# Mutating a nanobody against an RNA methyltransferase domain

Let us begin on the surface that the binder covered in the models: a patch where helices lay beside β-strands and their adjoining loops, mixing hydrophobic side chains with charged ones. It belonged to an RNA methyltransferase substrate-binding domain-containing protein from Gammaproteobacteria.

Here is the target sequence: ETRVYGENACQALFQSRPEAIVRAWFIQSVTPRFKEALRWMAGNRKAYHVVDEAELTKASGTEHHGGVCFLIKKRNGTTVQQ

The binder was a nanobody of 123 residues, which started as: QVQLVETGGGLVQAGGSLRLSCAASGSTFSIVRMGWFRQAPGKEREFVATIAPLVDTTYYADSVKGRFTISRDNGKNMVYLQMHSLKPEDTAIYYCAAAGSSLARRPGDFDYWGQGTQVTVSS

Co-folded model of the target and the binder:
């Protein structure tokens, strides 16, 4: 599993590989921009957490998370790059 | 960031019914998990029922299945616990709780708690 953070990267991941999402963390102020993803995760039993800044820094491993972090399944790491 | 206030508790005879209400304040009500817990004197707080955010799927403790129903009204920021066929062992303080985690189940997973409302079921 790996972490993706930042609004643009997380939105792109949701649009391309929503099934790869294991869980997600959001600061409250970012949640309006992720309503579609939040509804999808709730409907597909993927955990999300609305948290404060300190907790998001812990979950993402960085202060530069942009208010959102997804934990995702890795792609098969030995496949030929495309 | 969420304040919760329970109402509707009281004294009721065994076999009776009560409806508990939880008024929530805060802008995140619709995206957080809501639940009901209870605590009898001398016992640990135990899970009663929870309702998932956004999709409203419900889950119940085995001891209350078929007798209790949790529901929510996002327009009024209310969560309800409809209780039927009450038994003396249902006597407890009932707490409304909210969690930022969408899959919270245990008391330790919940971040916000109401003050509780007493339900007493006489035989």
């Amino acid at each position: 599993e790996t972490r993706v953070y930042g609004e643009n990267a997380c939105q792109a991941l949701f649009q391309s590989r929503p099934e790869a999402i294991v869980r997600a963390w959001f600061i409250q102020s970012v949640t309006p921009r992720f309503k579609e993803a939040l509804r999808w995760m709730a409907g597909n039993r993927k955990a999300y957490h609305v948290v404060d800044e300190a907790e998001l820094t812990k979950a993402s491993g960085t202060e530069h998370h942009g208010g959102v972090c997804f934990l995702i399944k890795k792609r098969n790491g030995t496949t030929v790059q495309q | 960031q969420v304040q919760l206030v329970e109402t509707g508790g009281g004294l009721v005879q065994a076999g009776g019914s009560l409806r508990l209400s939880c008024a929530a304040s805060g802008s995140t009500f619709s995206i957080v998990r809501m639940g009901w817990f209870r605590q009898a004197p001398g016992k640990e707080r135990e899970f009663v029922a929870t309702i998932a955010p956004l999709v409203d799927t419900t889950y119940y403790a085995d001891s209350v299945k078929g007798r209790f129903t949790i529901s929510r009204d996002n327009g009024k920021n209310m969560v309800y616990l409809q209780m039927h066929s009450l038994k003396p062992e249902d006597t407890a303080i009932y707490y409304c709780a909210a969690a930022g985690s969408s899959l919270a189940r245990r008391p330790g997973d919940f971040d916000y708690w109401g003050q509780g409302t007493q339900v007493t079921v006489s035989s």

Every structure and binding effect described here was predicted by computation, not measured. Residues were numbered sequentially along each chain, without an antibody numbering scheme. Each variant was compared with the best design so far, which we will call the template. The first template, the starting nanobody, could not be placed reliably on the target.

## I31F

We start in CDR1 with I31F, whose predicted effect was negative. A branched side chain became a larger aromatic one, but neither version had a dependable pose, so the contacts offered no explanation. I31 stayed.

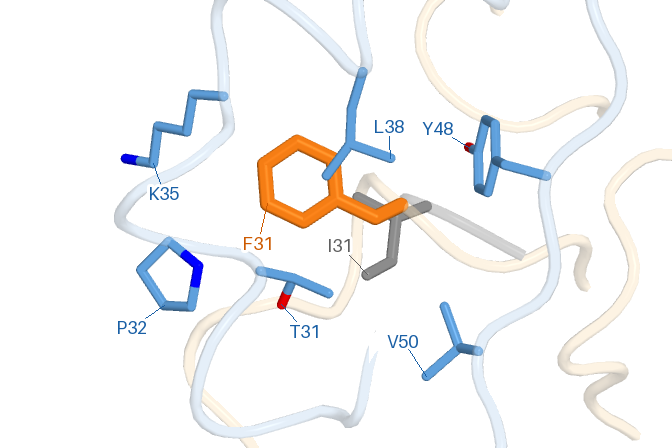
I31F, with the old side chain in gray, the new one in orange, and target residues T31, P32, K35, L38, Y48 and V50 in blue. Each close-up shows one of several predicted models, with close polar atoms joined by dashes; the discussion ignores those that don't recur across predictions.

## S101T

In CDR3, S101T left the modelled interaction about the same. Threonine kept the hydroxyl and added a methyl group, and the binder's placement remained uncertain. The mutation was not kept.

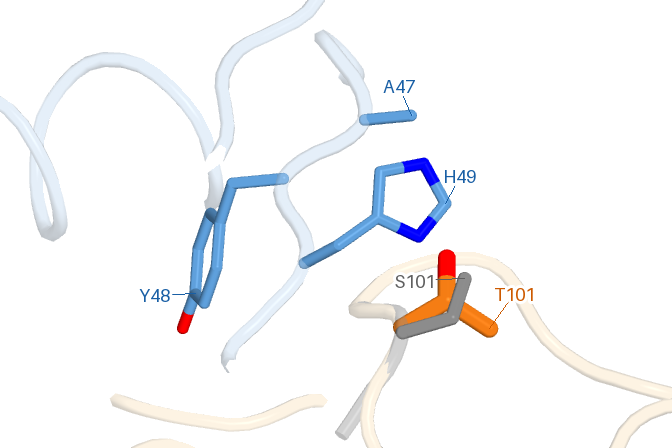
S101T beside target residues A47, Y48 and H49.

## F29L

Back in CDR1, F29L made no appreciable difference to the prediction. The aliphatic leucine that replaced the ring found no consistent partner on the target, and the template kept F29.

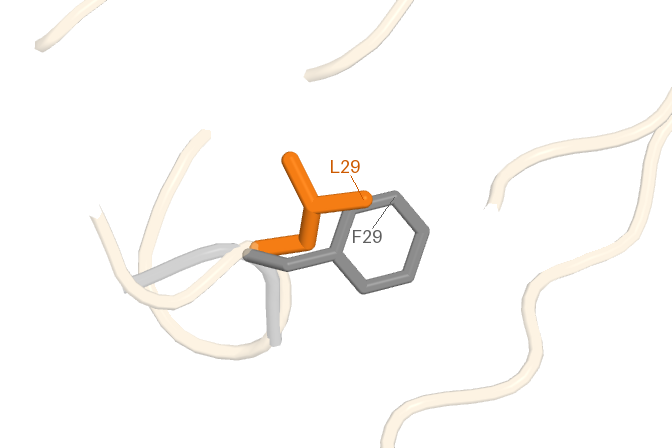
F29L, with no target residue near enough to be drawn.

## L103I

The predicted effect of L103I, in CDR3, was neutral. Isoleucine rested against target A47, whereas leucine's contacts had been uncertain. That contact brought no overall gain, so L103 remained.

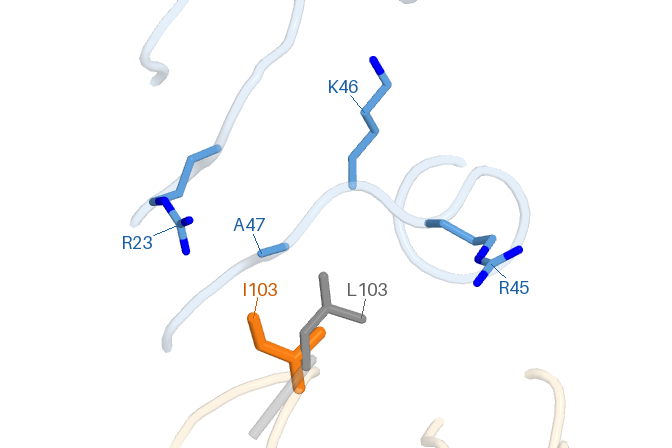
L103I with target residues R23, R45, K46 and A47.

## S102P

With S102P, one residue earlier in CDR3, the modelled interaction got weaker. Proline removed a hydroxyl and a backbone hydrogen-bond donor, and restricted the loop's shape. Any of these might have mattered, but neither pose was reliable enough to tell. The variant was dropped.

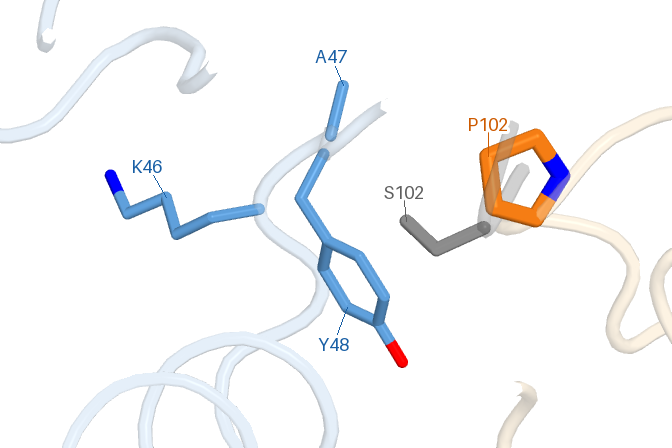
S102P near target residues K46, A47 and Y48.

## S102F

At the same position, S102F also had a negative predicted effect, again without a trustworthy pose. Two very different replacements had now fared worse than serine, suggesting that its small size or its hydroxyl was useful. S102 stayed.

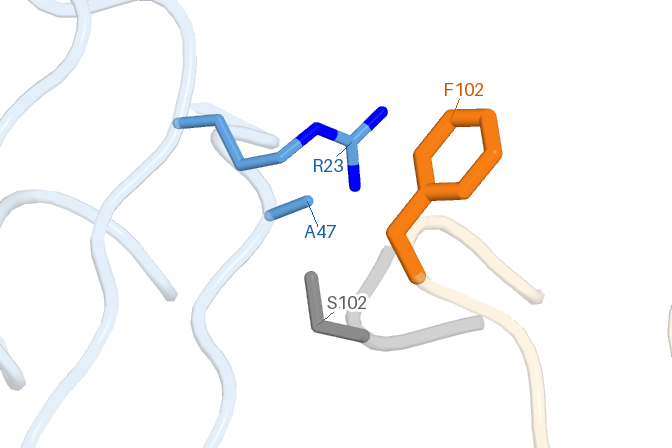
S102F with target residues R23 and A47, the old binder superimposed on the new pose.

## T28S

T28S trimmed a methyl group from CDR1, and predicted binding was essentially unchanged. The nanobody still lacked a well-defined placement, and the starting sequence remained the template.

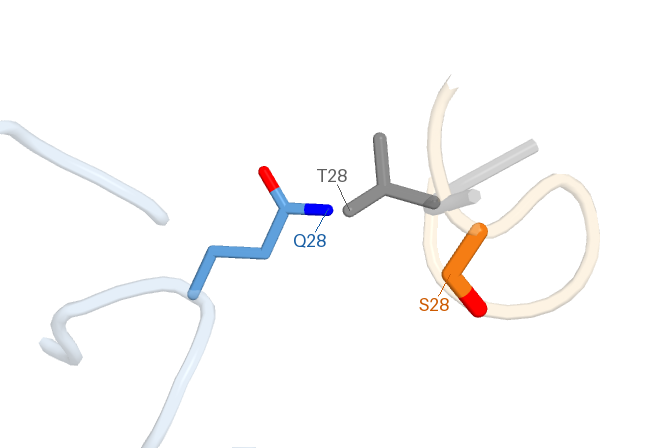
T28S next to target residue Q28.

## F29Y

With F29Y, in CDR1, the modelled interaction got much stronger. Where there had been no reliable pose, the tyrosine now lay against target V50, V51 and D52. An aromatic ring with a polar tip plausibly suited two valines bordered by an aspartate. Still, no hydrogen bond from the new hydroxyl was identified, and the contacts did not explain the size of the gain. F29Y entered the template.

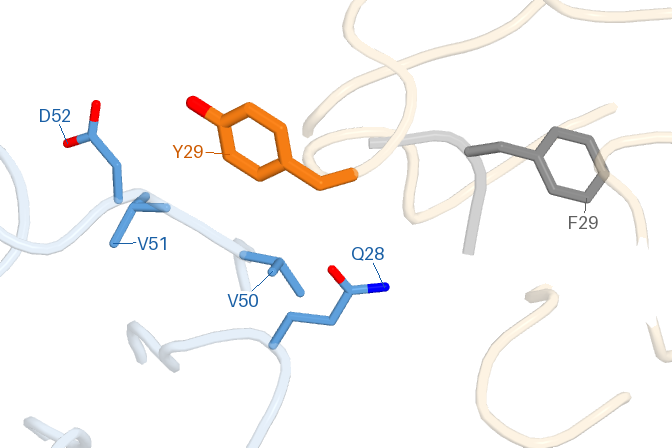
F29Y with target residues Q28, V50, V51 and D52, the old binder superimposed on the new pose.

## V55I

Turning to CDR2, V55I had a neutral predicted effect. Valine had leaned on target L38 and R39, with a backbone hydrogen bond to R39. Isoleucine kept both packing partners but lost the bond, while binder L54 gained contact with target L38. The loss and gain may have cancelled, and V55 was retained.

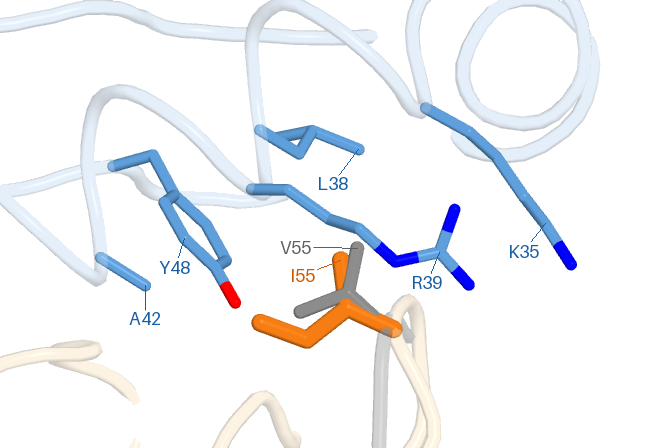
V55I among target residues K35, L38, R39, A42 and Y48.

## S101D

S101D put an acidic side chain into CDR3, and the predicted effect was positive. Serine had only grazed target A47, Y48 and H49. Aspartate formed a salt bridge with target R23 and packed against H49, although binder S102 lost a hydrogen bond to the backbone of target K46.

The charge pair probably outweighed that loss. Recall that uncharged threonine had brought no benefit here, albeit on the starting sequence. The template became F29Y/S101D.

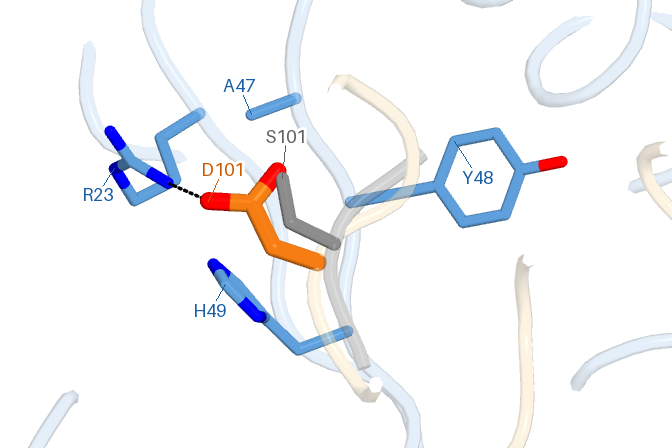
S101D with target residues R23, A47, Y48 and H49.

## L103F

Further along CDR3, L103F weakened the modelled interaction. Leucine had fitted against target R45, K46 and A47, while phenylalanine kept only R45 and A47. The rigid, flat ring seemed to follow this target loop less well, and leucine stayed.

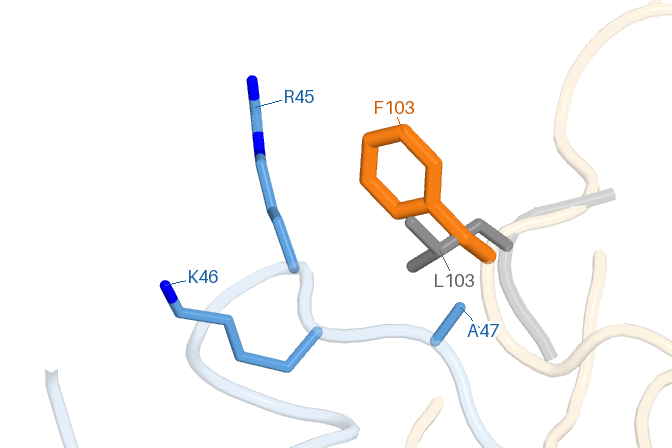
L103F beside target residues R45, K46 and A47.

## Y29R

The predicted effect of Y29R, in CDR1, was negative. In this template, tyrosine had contacted target V51 and D52; arginine left both and lay against target Q28. A flexible, charged chain apparently could not replace the ring's packing, and it made no salt bridge with target D52. Y29 was kept.

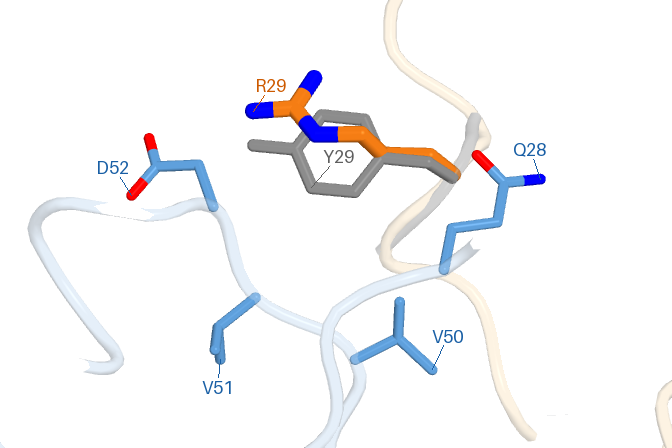
Y29R with target residues Q28, V50, V51 and D52.

## A52L

A52L enlarged a side chain in CDR2, and the modelled interaction got stronger. Alanine had scarcely brushed target Y48, whereas leucine reached A42 on the target helix. The longer hydrophobic side chain probably filled space next to that small residue. The mutation was carried forward, giving F29Y/A52L/S101D.

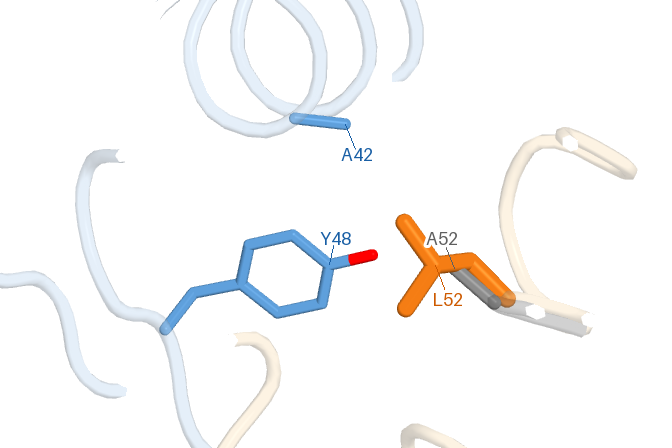
A52L near target residues A42 and Y48.

## L54K

Two residues along, L54K had a negative predicted effect. Leucine had packed against T31 and L38 on the helical part of the target. Lysine exchanged these for a hydrogen bond to target Q28 and contact with V50. The new bond apparently did not repay the lost packing, or the possible cost of partly burying a charge. L54 remained.

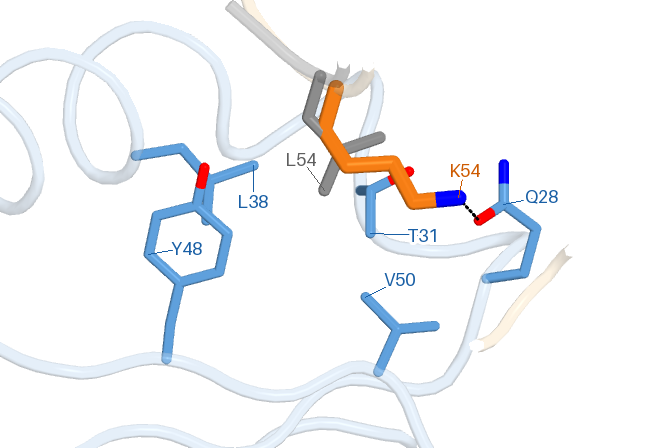
L54K among target residues Q28, T31, L38, Y48 and V50.

## T57I

T57I, also in CDR2, left predicted binding about where it was. Threonine had made no lasting contact, and isoleucine only skimmed target R39 and A42. The position seemed too peripheral for added hydrophobic surface to matter, and the template was unchanged.

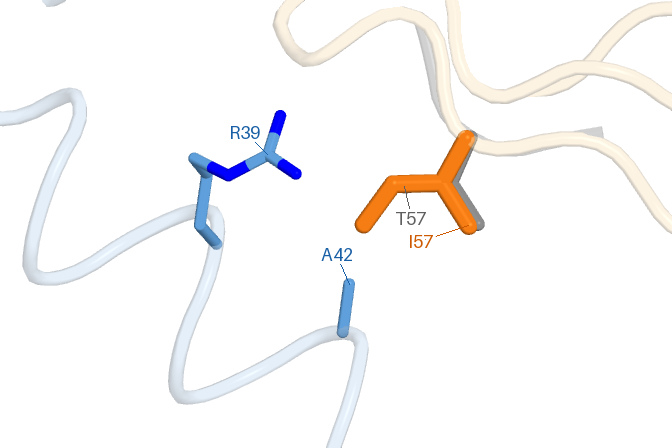
T57I with target residues R39 and A42.

## V55E

The modelled interaction got weaker with V55E in CDR2. Glutamate still lay against target L38 and R39 and gained a hydrogen bond to target Y48. However, the backbone hydrogen bond to R39 disappeared, as did the contact between binder V32 and target H49. Notice that an acid beside an arginine produced no salt bridge here; it may instead have disturbed the surrounding fit. V55 stayed.

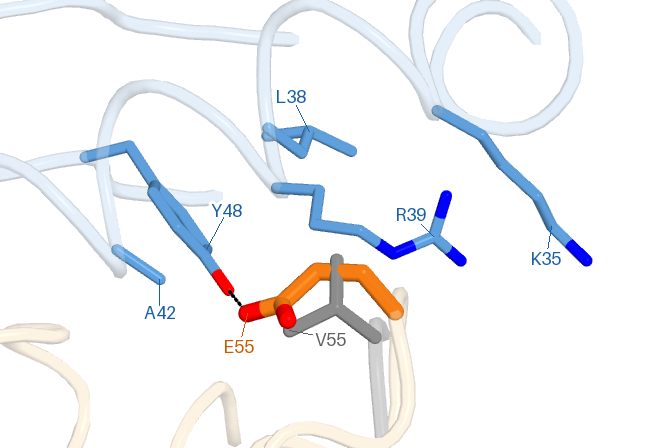
V55E among target residues K35, L38, R39, A42 and Y48.

## L52W

For L52W, again in CDR2, the predicted effect was negative. Tryptophan kept leucine's contact with target A42 and added Y48, while binder S102 regained its hydrogen bond to the backbone of target K46. These added contacts did not account for the result. Perhaps the bulky ring was hard to accommodate, which would make leucine a useful middle size between alanine and tryptophan. L52 was retained.

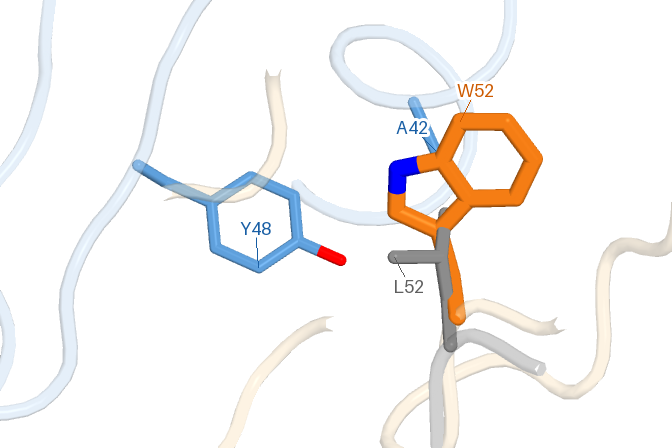
L52W beside target residues A42 and Y48.

## Y29F

Y29F restored the original CDR1 residue, and the modelled interaction was about the same. In this template, tyrosine had touched target Q28, V50 and V51; phenylalanine covered V50, V51 and D52.

The hydroxyl was therefore dispensable here, despite the large predicted gain from F29Y earlier. One reading was that, with binder L52 and D101 present, the pose was secure enough for either ring to serve. The template kept tyrosine.

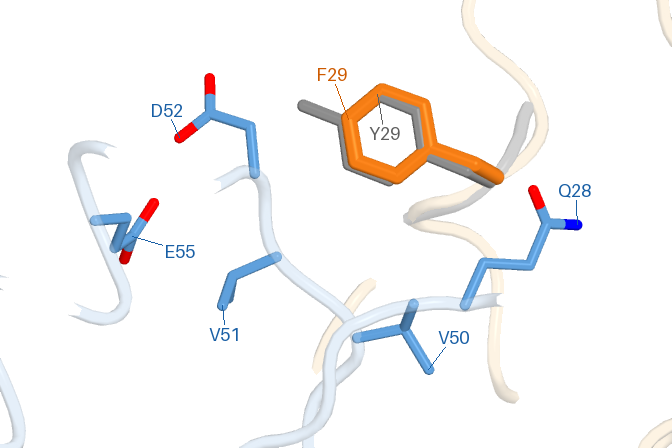
Y29F with target residues Q28, V50, V51, D52 and E55.

## L103W

In CDR3, L103W made the modelled interaction weaker. Like phenylalanine, tryptophan retained target R45 and A47 but lost leucine's contact with K46. The repeated pattern suggested that aromatic bulk fitted this loop poorly, and the variant was set aside.

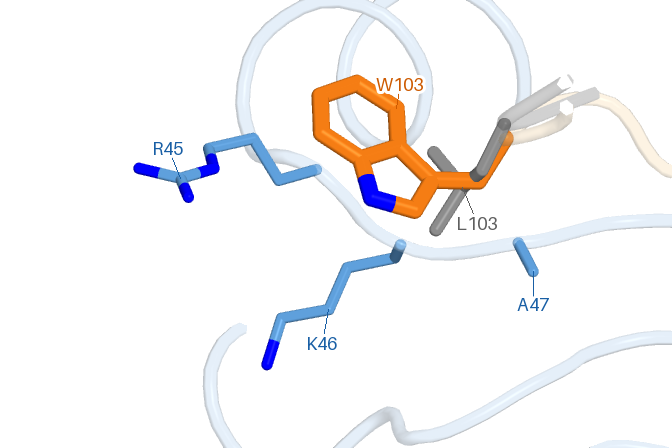
L103W near target residues R45, K46 and A47.

## F29Y/A52L/S101D

The best design overall carried F29Y/A52L/S101D, one mutation in each CDR. Its modelled interaction was much stronger than that of the starting nanobody, and its interface was predicted with confidence.

Its sequence was: QVQLVETGGGLVQAGGSLRLSCAASGSTYSIVRMGWFRQAPGKEREFVATILPLVDTTYYADSVKGRFTISRDNGKNMVYLQMHSLKPEDTAIYYCAAAGDSLARRPGDFDYWGQGTQVTVSS

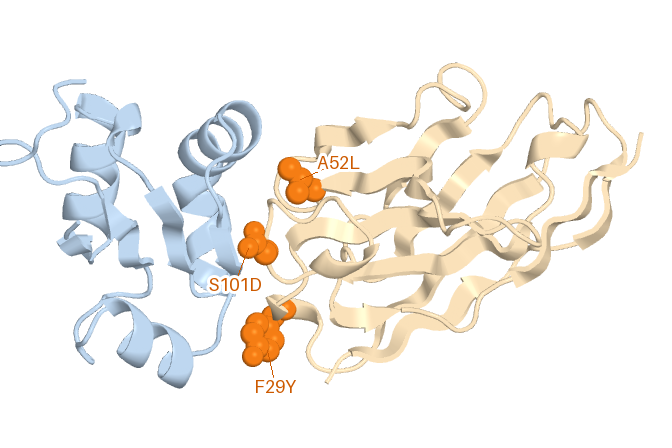
The whole final complex, with the target in pale blue, the binder in pale orange, and the side chains that differ from the start as orange spheres.

So what did this target want from a binder? Along the target strand and the loop after it, the predictions favored an aromatic ring at binder position 29, resting on target V50 and V51. Tyrosine was needed for the early gain, though phenylalanine did about as well in the final background. Binder V32, never mutated, covered target Y48, H49 and V50.

Against the helical surface, the predictions favored moderately sized aliphatic side chains in CDR2: binder L52 on target A42, binder L54 on target T31 and L38, and binder V55 on target L38 and R39, with a backbone hydrogen bond to the latter. Isoleucine was tolerated at position 55.

In CDR3, they favored aspartate at 101 to pair with target R23, serine at 102 to hydrogen-bond with the backbone of target Y48, and leucine at 103 to follow the target loop from R45 to A47. Binder G100 added a backbone hydrogen bond to target H49. Binder R105 sat near the like-charged target R45, a possible repulsion that went untested.

The changes to avoid in the binder, by these predictions, were arginine at 29, lysine at 54, glutamate at 55, proline at 102, and aromatic bulk at 31, 52, 102 or 103. An added charge was favored where it found a salt-bridge partner, and disfavored where it replaced a side chain that already supplied hydrophobic packing.